# Side-chain replacements at a nanobody interface with a truncated hemoglobin

The target was the group 1 truncated hemoglobin of *Bailinhaonella thermotolerans*.

Target sequence: MDLSVYERLGGSYTLARVIPHFYVRLLTDSALAGRLRGVDVGRLACRQLEFLGALMGGPPMGRDVDLAGAHRRLGITDGDFDRAVAHLAESLRAHGATAEEAEVVVECVGLFRDQIVSAPVDTA

Starting nanobody, numbered sequentially along its chain: QVQLQESGGGLVQAGGSLRLSCAASGNLDNIVLMGWYRQAPGKERELVAGILGNGATVYADSVKGRFTISRDNAKNTVYLQMNSLKPEDTAVYYCAVHLIRSRGGLRLEDYWGQGTQVTVSS

The two are predicted to dock like this:
């Protein structure tokens, strides 16, 4: 029986340290910081911790994940998405993930690109 | 290897219901996401509904409140109950499973069904 990615990374203890670091990186990236204006970063970070745990086989969270609703007003482009997941990969590696582990997590997040990215022109 | 067998598509009048089934066989360890995508003519394939590895569900905005995904773990089968169907729901629906393999390198693997047509007439 293989360890889950969640277990390999050190579970909720590791993710609880990664996510704040990730958001500091986003907020200090001038290309991305404007997307987060007016956002309750603490609440978003809690939701992101739950989401990443769910992807990686962590504990049940007992409710639906509303990625599209959570990101609809942010105007996230494909370029913004790529930039953000690069920051996530860096935060994971800074907290003990191997390059291989960080890459798999980024690929898993990538399954939800279309839920997160807004249409590049006229959104309906 | 993983094999996916879809069933339950067809023609239905607007306002009607259909239930899709997807039976999975093979090595299903370490599922990240299992569920349903759809592709309408001239459009890109989109995630409709899925069950994450820890049991949480995700839905596209266009189907929330109308579609319900569920899983029978004993049979490795995922169901999509589609109620209040609209002509805009017309598409080929694909079952998919995304899972992590560790033998031979840590990687994400994707498996797809052949697709089942859902047609909603007005």
């Amino acid at each position: 029986m293989d360890l889950s990615v969640y277990e390999r990374l050190g579970g909720s203890y590791t993710l609880a340290r990664v996510i704040p670091h990730f958001y500091v990186r986003l907020l200090t990236d001038s290309a991305l910081a404007g997307r987060l204006r007016g956002v309750d970063v603490g609440r978003l970070a809690c939701r992101q911790l739950e989401f990443l745990g769910a992807l990686m086989g962590g504990p049940p969270m007992g409710r639906d994940v509303d990625l599209a609703g959570a990101h609809r007003r942010l105007g996230i482009t494909d370029g913004d998405f790529d930039r953000a997941v690069a920051h996530l990969a860096e935060s994971l590696r800074a907290h003990g993930a191997t390059a291989e582990e960080a890459e798999v997590v980024v690929e898993c997040v990538g399954l939800f690109r279309d839920q997160i990215v807004s249409a590049p022109v006229d959104t309906a | 290897q993983v094999q996916l067998q879809e069933s339950g598509g067809g023609l239905v009048q607007a306002g009607g219901s259909l239930r899709l089934s997807c039976a999975a066989s093979g090595n299903l360890d370490n599922i990240v996401l299992m569920g349903w995508y759809r592709q309408a003519p001239g459009k890109e394939r989109e995630l409709v509904a899925g069950i994450l590895g820890n049991g949480a569900t995700v839905y596209a905005d266009s189907v929330k409140g109308r579609f319900t995904i569920s899983r029978d773990n004993a049979k490795n089968t995922v169901y999509l109950q589609m109620n209040s169907l609209k002509p805009e729901d017309t598409a080929v629906y694909y079952c998919a499973v995304h899972l992590i393999r560790s033998r031979g390198g840590l990687r994400l693997e994707d498996y797809w069904g052949q697709g089942t047509q859902v047609t909603v007439s007005s």

All structures and binding changes described here were predicted by computation, not measured.

## CDR2 and the neighboring hydrophobic surface

The first variant carried threonine in place of the binder's Val58, in CDR2, and was favored by the calculation. Valine had only grazed target Val65, Phe112 and Gln115, whereas threonine rested against Val65 and hydrogen-bonded to its backbone and to Gln115. A hydroxyl on a side chain of similar size probably suited this partly polar site. The variant became the incumbent, the design on which further replacements were made.

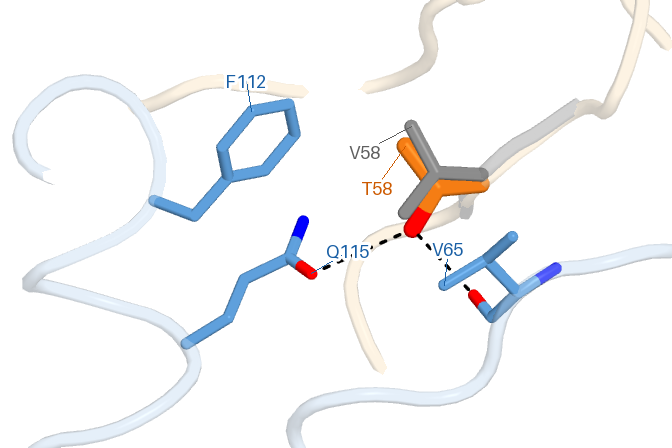
Threonine (new side chain, orange) in place of Val58 (old side chain, gray), with target Val65, Phe112 and Gln115 in blue. Here and below, any dashes link polar atoms that lie close in one sampled model; the text follows the consensus of the predictions, so the two can differ.

With glycine in place of Asn54 in CDR2 and valine in place of Ile100 in CDR3, predicted binding was stronger. Glycine gave up asparagine's contact with target Ala54 and its hydrogen bond to the Pro59 backbone. Valine still touched target Val104 but no longer reached Val5 or Cys108. These losses did not explain the gain, and neither replacement could be credited alone. Both were carried forward.

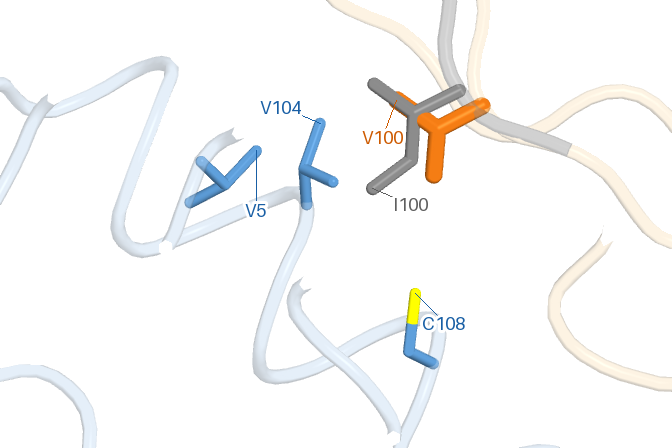
Valine in place of Ile100, with target Val5, Val104 and Cys108.

Isoleucine in place of Val32 in CDR1, combined with tyrosine in place of Leu52 in CDR2, was heavily disfavored by the calculation. In the incumbent, Val32 lay against target Leu55, Cys108 and Leu111, and Leu52 against target Phe51 and Phe112. The variant could not be placed reliably on the target, so crowding of this nonpolar surface remained a conjecture.

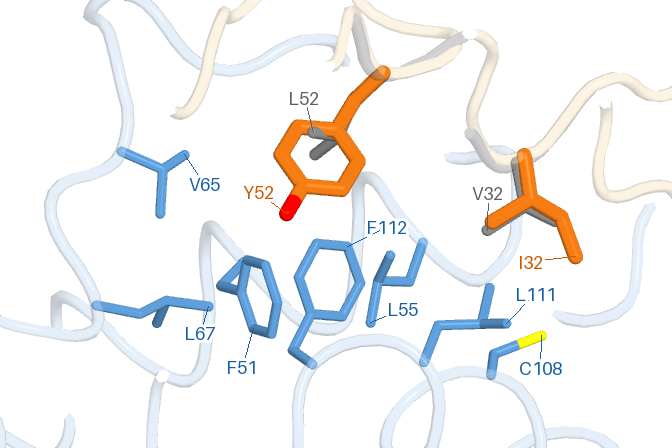
Tyrosine in place of Leu52 and isoleucine in place of Val32, superimposed on the incumbent's pose near target Phe51, Leu55, Cys108 and Phe112.

Isoleucine in place of Leu52, with serine in place of Thr57, strengthened predicted binding. Isoleucine kept the contacts with target Phe51 and Phe112 and added Leu55 and Val65. Serine lost a side-chain hydrogen bond to target Asp64, but its backbone still bonded to Asp64 and Val65. Isoleucine's branching may have fitted the hydrophobic patch better, although its effect was not isolated. The incumbent acquired both replacements.

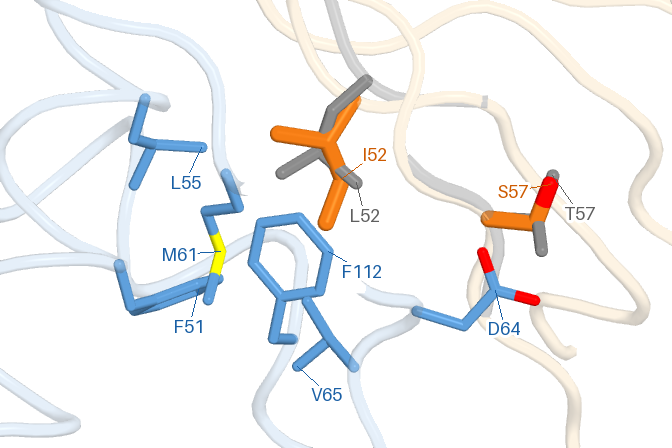
Isoleucine in place of Leu52 and serine in place of Thr57, with target Phe51, Leu55, Asp64, Val65 and Phe112.

## Contacts along the target's helices

Phenylalanine in place of Leu33 in CDR1 and isoleucine in place of Arg107 in CDR3 made predicted binding much weaker. Leu33 had nestled against target Leu111 and Phe112, while Arg107 only brushed target Val104. No dependable arrangement of the complex emerged. The aromatic ring may have been too bulky, though removing the arginine could also have mattered.

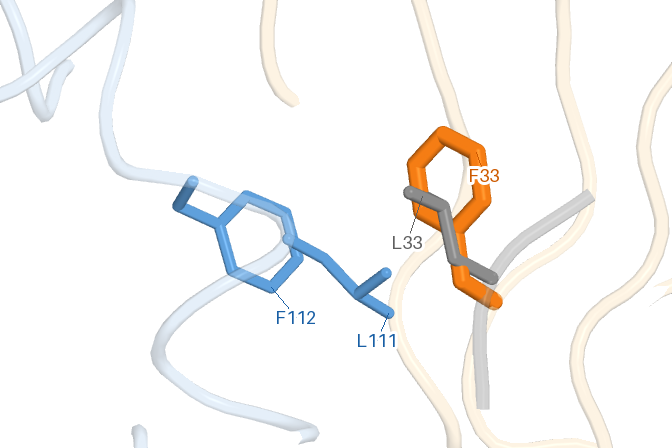
Phenylalanine in place of Leu33, with target Leu111 and Phe112.

The next variant combined tyrosine in place of Thr58, phenylalanine in place of Leu106 and methionine in place of Arg107, and the calculation strongly disfavored it. Thr58 had supplied hydrogen bonds to target Val65 and Gln115, and Leu106 had lain among target Arg8, Glu100, Glu101 and Val104. Either site might have lacked room for a ring, but the modelled complex was too uncertain to assign a cause.

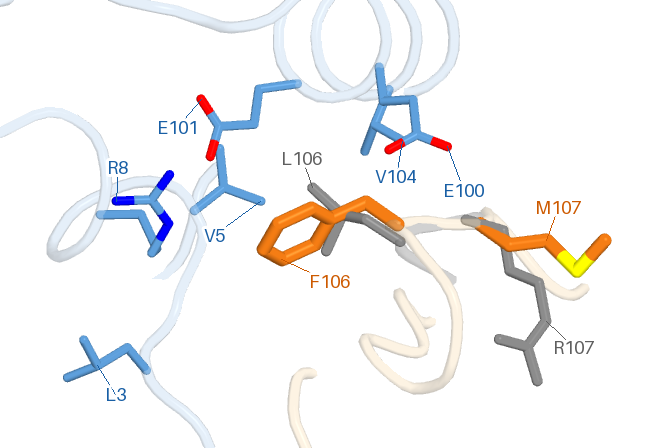
Phenylalanine in place of Leu106 and methionine in place of Arg107, with target Arg8, Glu100, Glu101 and Val104.

Leucine in place of Ile52, together with isoleucine in place of Leu106, gave weaker predicted binding. Binder position 52 lost touch with target Leu55 and Val65, and position 106 lost both target Arg8 and its backbone hydrogen bond to Glu100. Because these replacements only exchanged isomers, side-chain shape probably mattered at one or both sites.

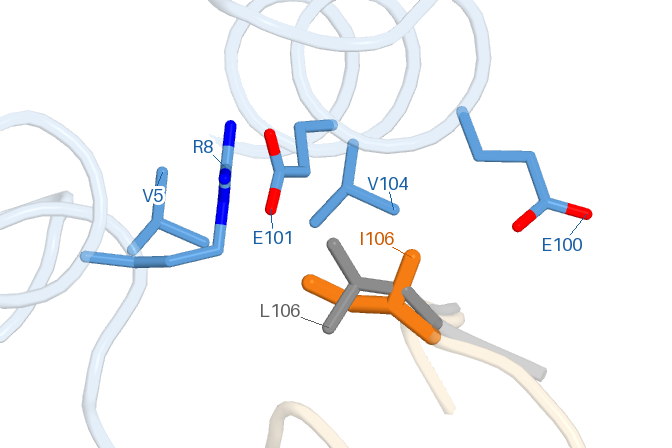
Isoleucine in place of Leu106, with target Arg8, Glu100, Glu101 and Val104.

A variant with lysine in place of Tyr59 in CDR2 and isoleucine in place of His98 in CDR3 was disfavored by the calculation. Local contacts offered little explanation, since position 59 still skimmed target Gln115 and position 98 still met target Leu111. The cost may have been indirect, as binder Ile52 parted from target Val65 and binder Leu108 from target Leu111.

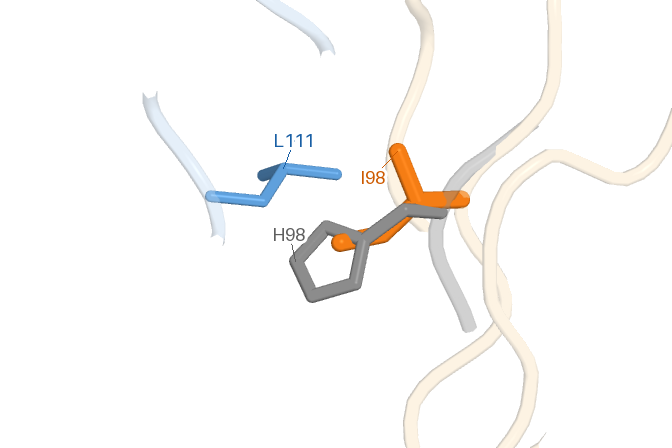
Isoleucine in place of His98, with target Leu111.

Asparagine in place of Leu108, a lone replacement in CDR3, sharply weakened predicted binding. Leucine had covered target Glu107, Cys108 and Leu111, whereas asparagine retained only Glu107. Binder Ile52 also lost its contact with target Val65. A polar amide was probably a poor match for this largely nonpolar stretch of helix, and the incumbent kept its leucine.

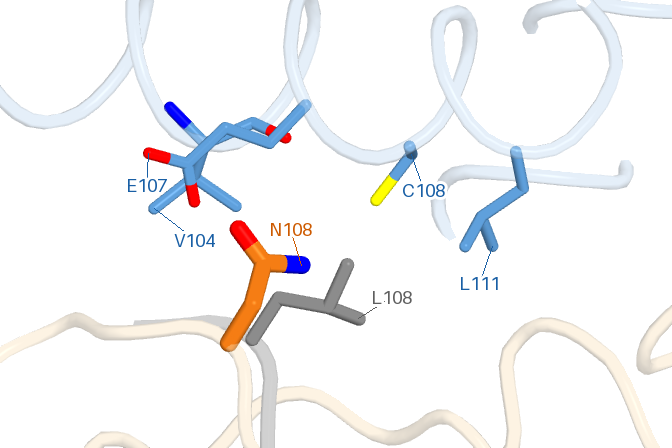
Asparagine in place of Leu108, with target Val104, Glu107, Cys108 and Leu111.

## The target's central loop and amino terminus

Glycine in place of Ala56 in CDR2 was tested with threonine in place of Ser102 and glutamate in place of Gly105 in CDR3, and the calculation favored the combination. Alanine had made only glancing contacts with the target loop, but glycine formed a backbone-to-backbone hydrogen bond with its Met61, perhaps through greater flexibility. Position 102 exchanged a hydrogen bond to target Asp2 for one from its backbone to target Arg8, while position 105 remained at the fringe of target Glu100. All three entered the incumbent, their separate contributions unresolved.

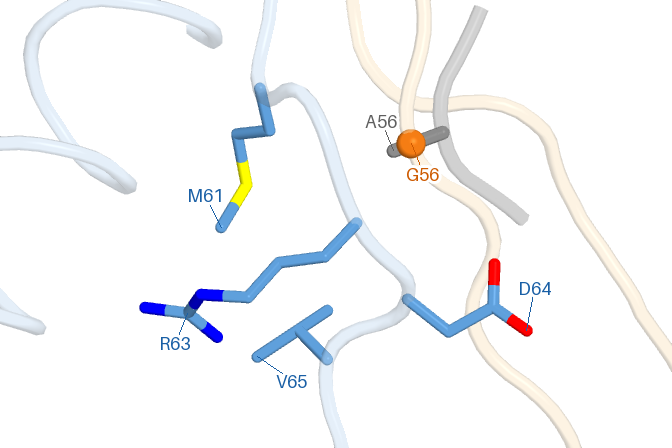
Glycine in place of Ala56, with target Met61, Arg63, Asp64 and Val65.

With threonine in place of Ser57 and isoleucine in place of Thr102, predicted binding was far weaker. Position 57 stayed paired with target Val65 but bonded to Asp64 through its side chain instead of its backbone. Isoleucine preserved the bond to target Arg8 and pressed against Asp2. A nonpolar group beside that carboxylate may have been costly, though such modest changes did not clearly account for so large a decline.

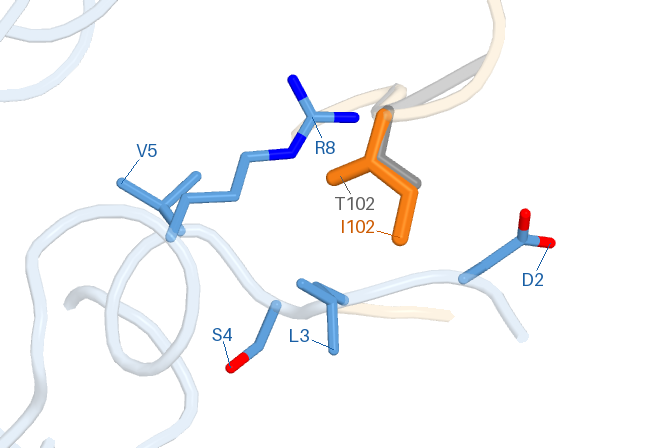
Isoleucine in place of Thr102, with target Asp2, Leu3, Ser4, Val5 and Arg8.

Threonine in place of Ser57, this time with isoleucine in place of Thr58, left predicted binding about the same, and the incumbent stood. Isoleucine traded the hydrogen bonds of position 58 for packing against target Val65, Leu67, Phe112 and Gln115, which may have compensated. The result cast suspicion on Ile102 in the preceding variant, unless Ile58 had masked a penalty from Thr57.

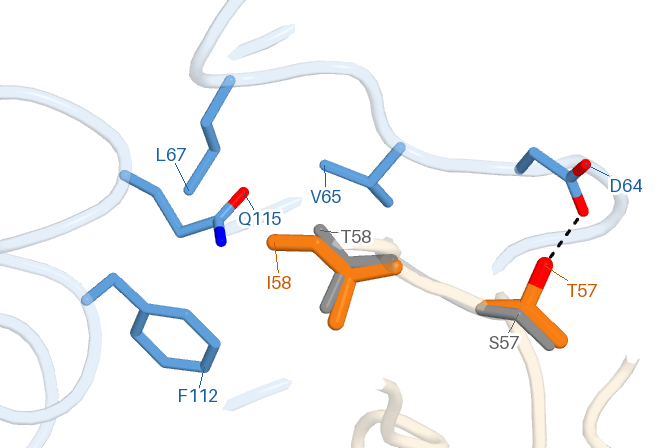
Isoleucine in place of Thr58 and threonine in place of Ser57, with target Asp64, Val65, Leu67, Phe112 and Gln115.

## The hydrophobic center and its borders

Tryptophan in place of Val32 and tyrosine in place of Ser57 were, as a pair, strongly disfavored by the calculation. Tryptophan reached target Val5, Met56, Val104 and Val105 but left Leu111, and tyrosine lost the bond to target Asp64. In CDR3, Leu106 separated from target Glu100 and Leu108 from target Leu111. The added bulk thus appeared to gain contacts at the expense of established ones.

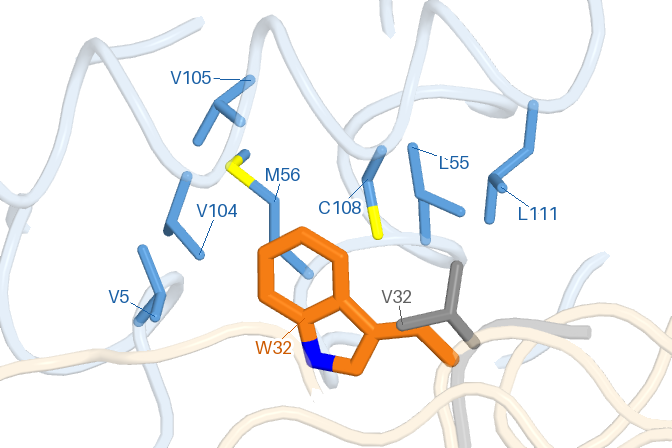
Tryptophan in place of Val32, with target Val5, Leu55, Met56, Val104, Val105, Cys108 and Leu111.

Leucine in place of Ile52, asparagine in place of Ser57 and serine in place of Asp110 made no appreciable difference to predicted binding and were not retained. Leucine relinquished target Leu55 and Val65, asparagine lost the bond to target Asp64, and position 110 in CDR3 had no persistent contact before or after. New backbone hydrogen bonds, from binder Gly54 to target Ala54 and from binder Gly55 to target Met61, may have offset the losses.

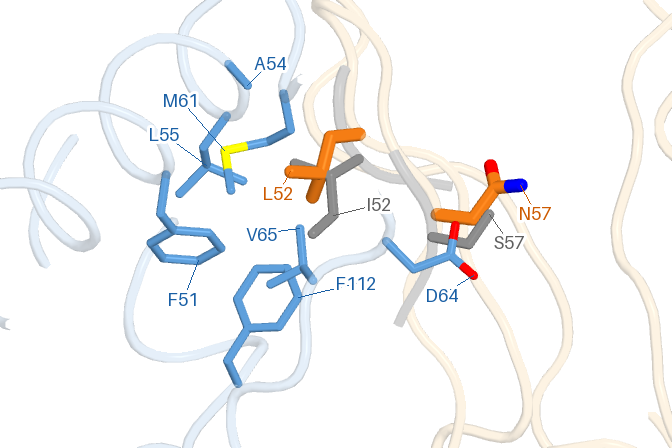
Leucine in place of Ile52 and asparagine in place of Ser57, with target Phe51, Ala54, Leu55, Met61, Asp64, Val65 and Phe112.

With leucine in place of Val32 and phenylalanine in place of Val100, predicted binding fell steeply. Val32 had fitted against target Leu55, Cys108 and Leu111, and Val100 against target Val104. Enlarging both may have overfilled the interface, but the calculation yielded no trustworthy geometry with which to check this.

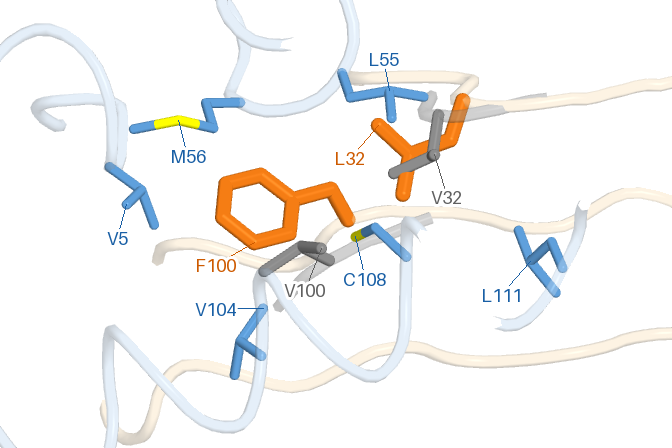
Phenylalanine in place of Val100 and leucine in place of Val32, with target Val5, Leu55, Val104, Cys108 and Leu111.

## The interface as a whole

The best design was the last incumbent, which had acquired Ile52, Gly54, Gly56, Ser57, Thr58, Val100, Thr102 and Glu105. Its predicted binding was far stronger than that of the starting nanobody, and its interface was modelled with confidence.

Final sequence: QVQLQESGGGLVQAGGSLRLSCAASGNLDNIVLMGWYRQAPGKERELVAGIIGGGGSTYADSVKGRFTISRDNAKNTVYLQMNSLKPEDTAVYYCAVHLVRTRGELRLEDYWGQGTQVTVSS

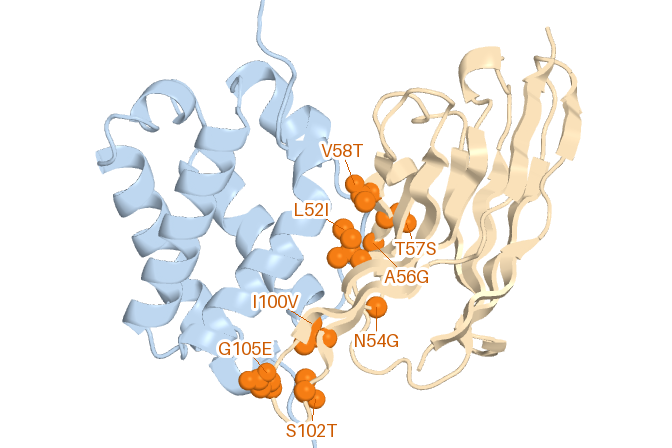
The final complex, with the target in pale blue, the binder in pale orange and side chains that differ from the start as orange spheres.

The predictions favored a binder with moderately sized aliphatic side chains against the target's helices. Val32, Leu33, Ile52 and Leu108 covered the patch formed by target Phe51, Leu55, Cys108, Leu111 and Phe112, while Val100 and Leu106 met target Val104. Along the target's loop, the favored design used small residues: Gly56 and Ser57 for backbone pairing, and Thr58 for hydrogen bonds to target Val65 and Gln115, although a variant with isoleucine there fared comparably. Binder Asp61, Lys64 and Arg103 formed salt bridges with target Arg72, Asp66 and Asp2, respectively, but were never varied.

The clearest preferences, from single replacements, were for threonine over valine at binder position 58 and leucine over asparagine at 108. The predictions also argued against enlarging Val32, placing isoleucine at 102, or introducing aromatic rings at the interface positions tested, with the caution that each of these changes was only ever made alongside another.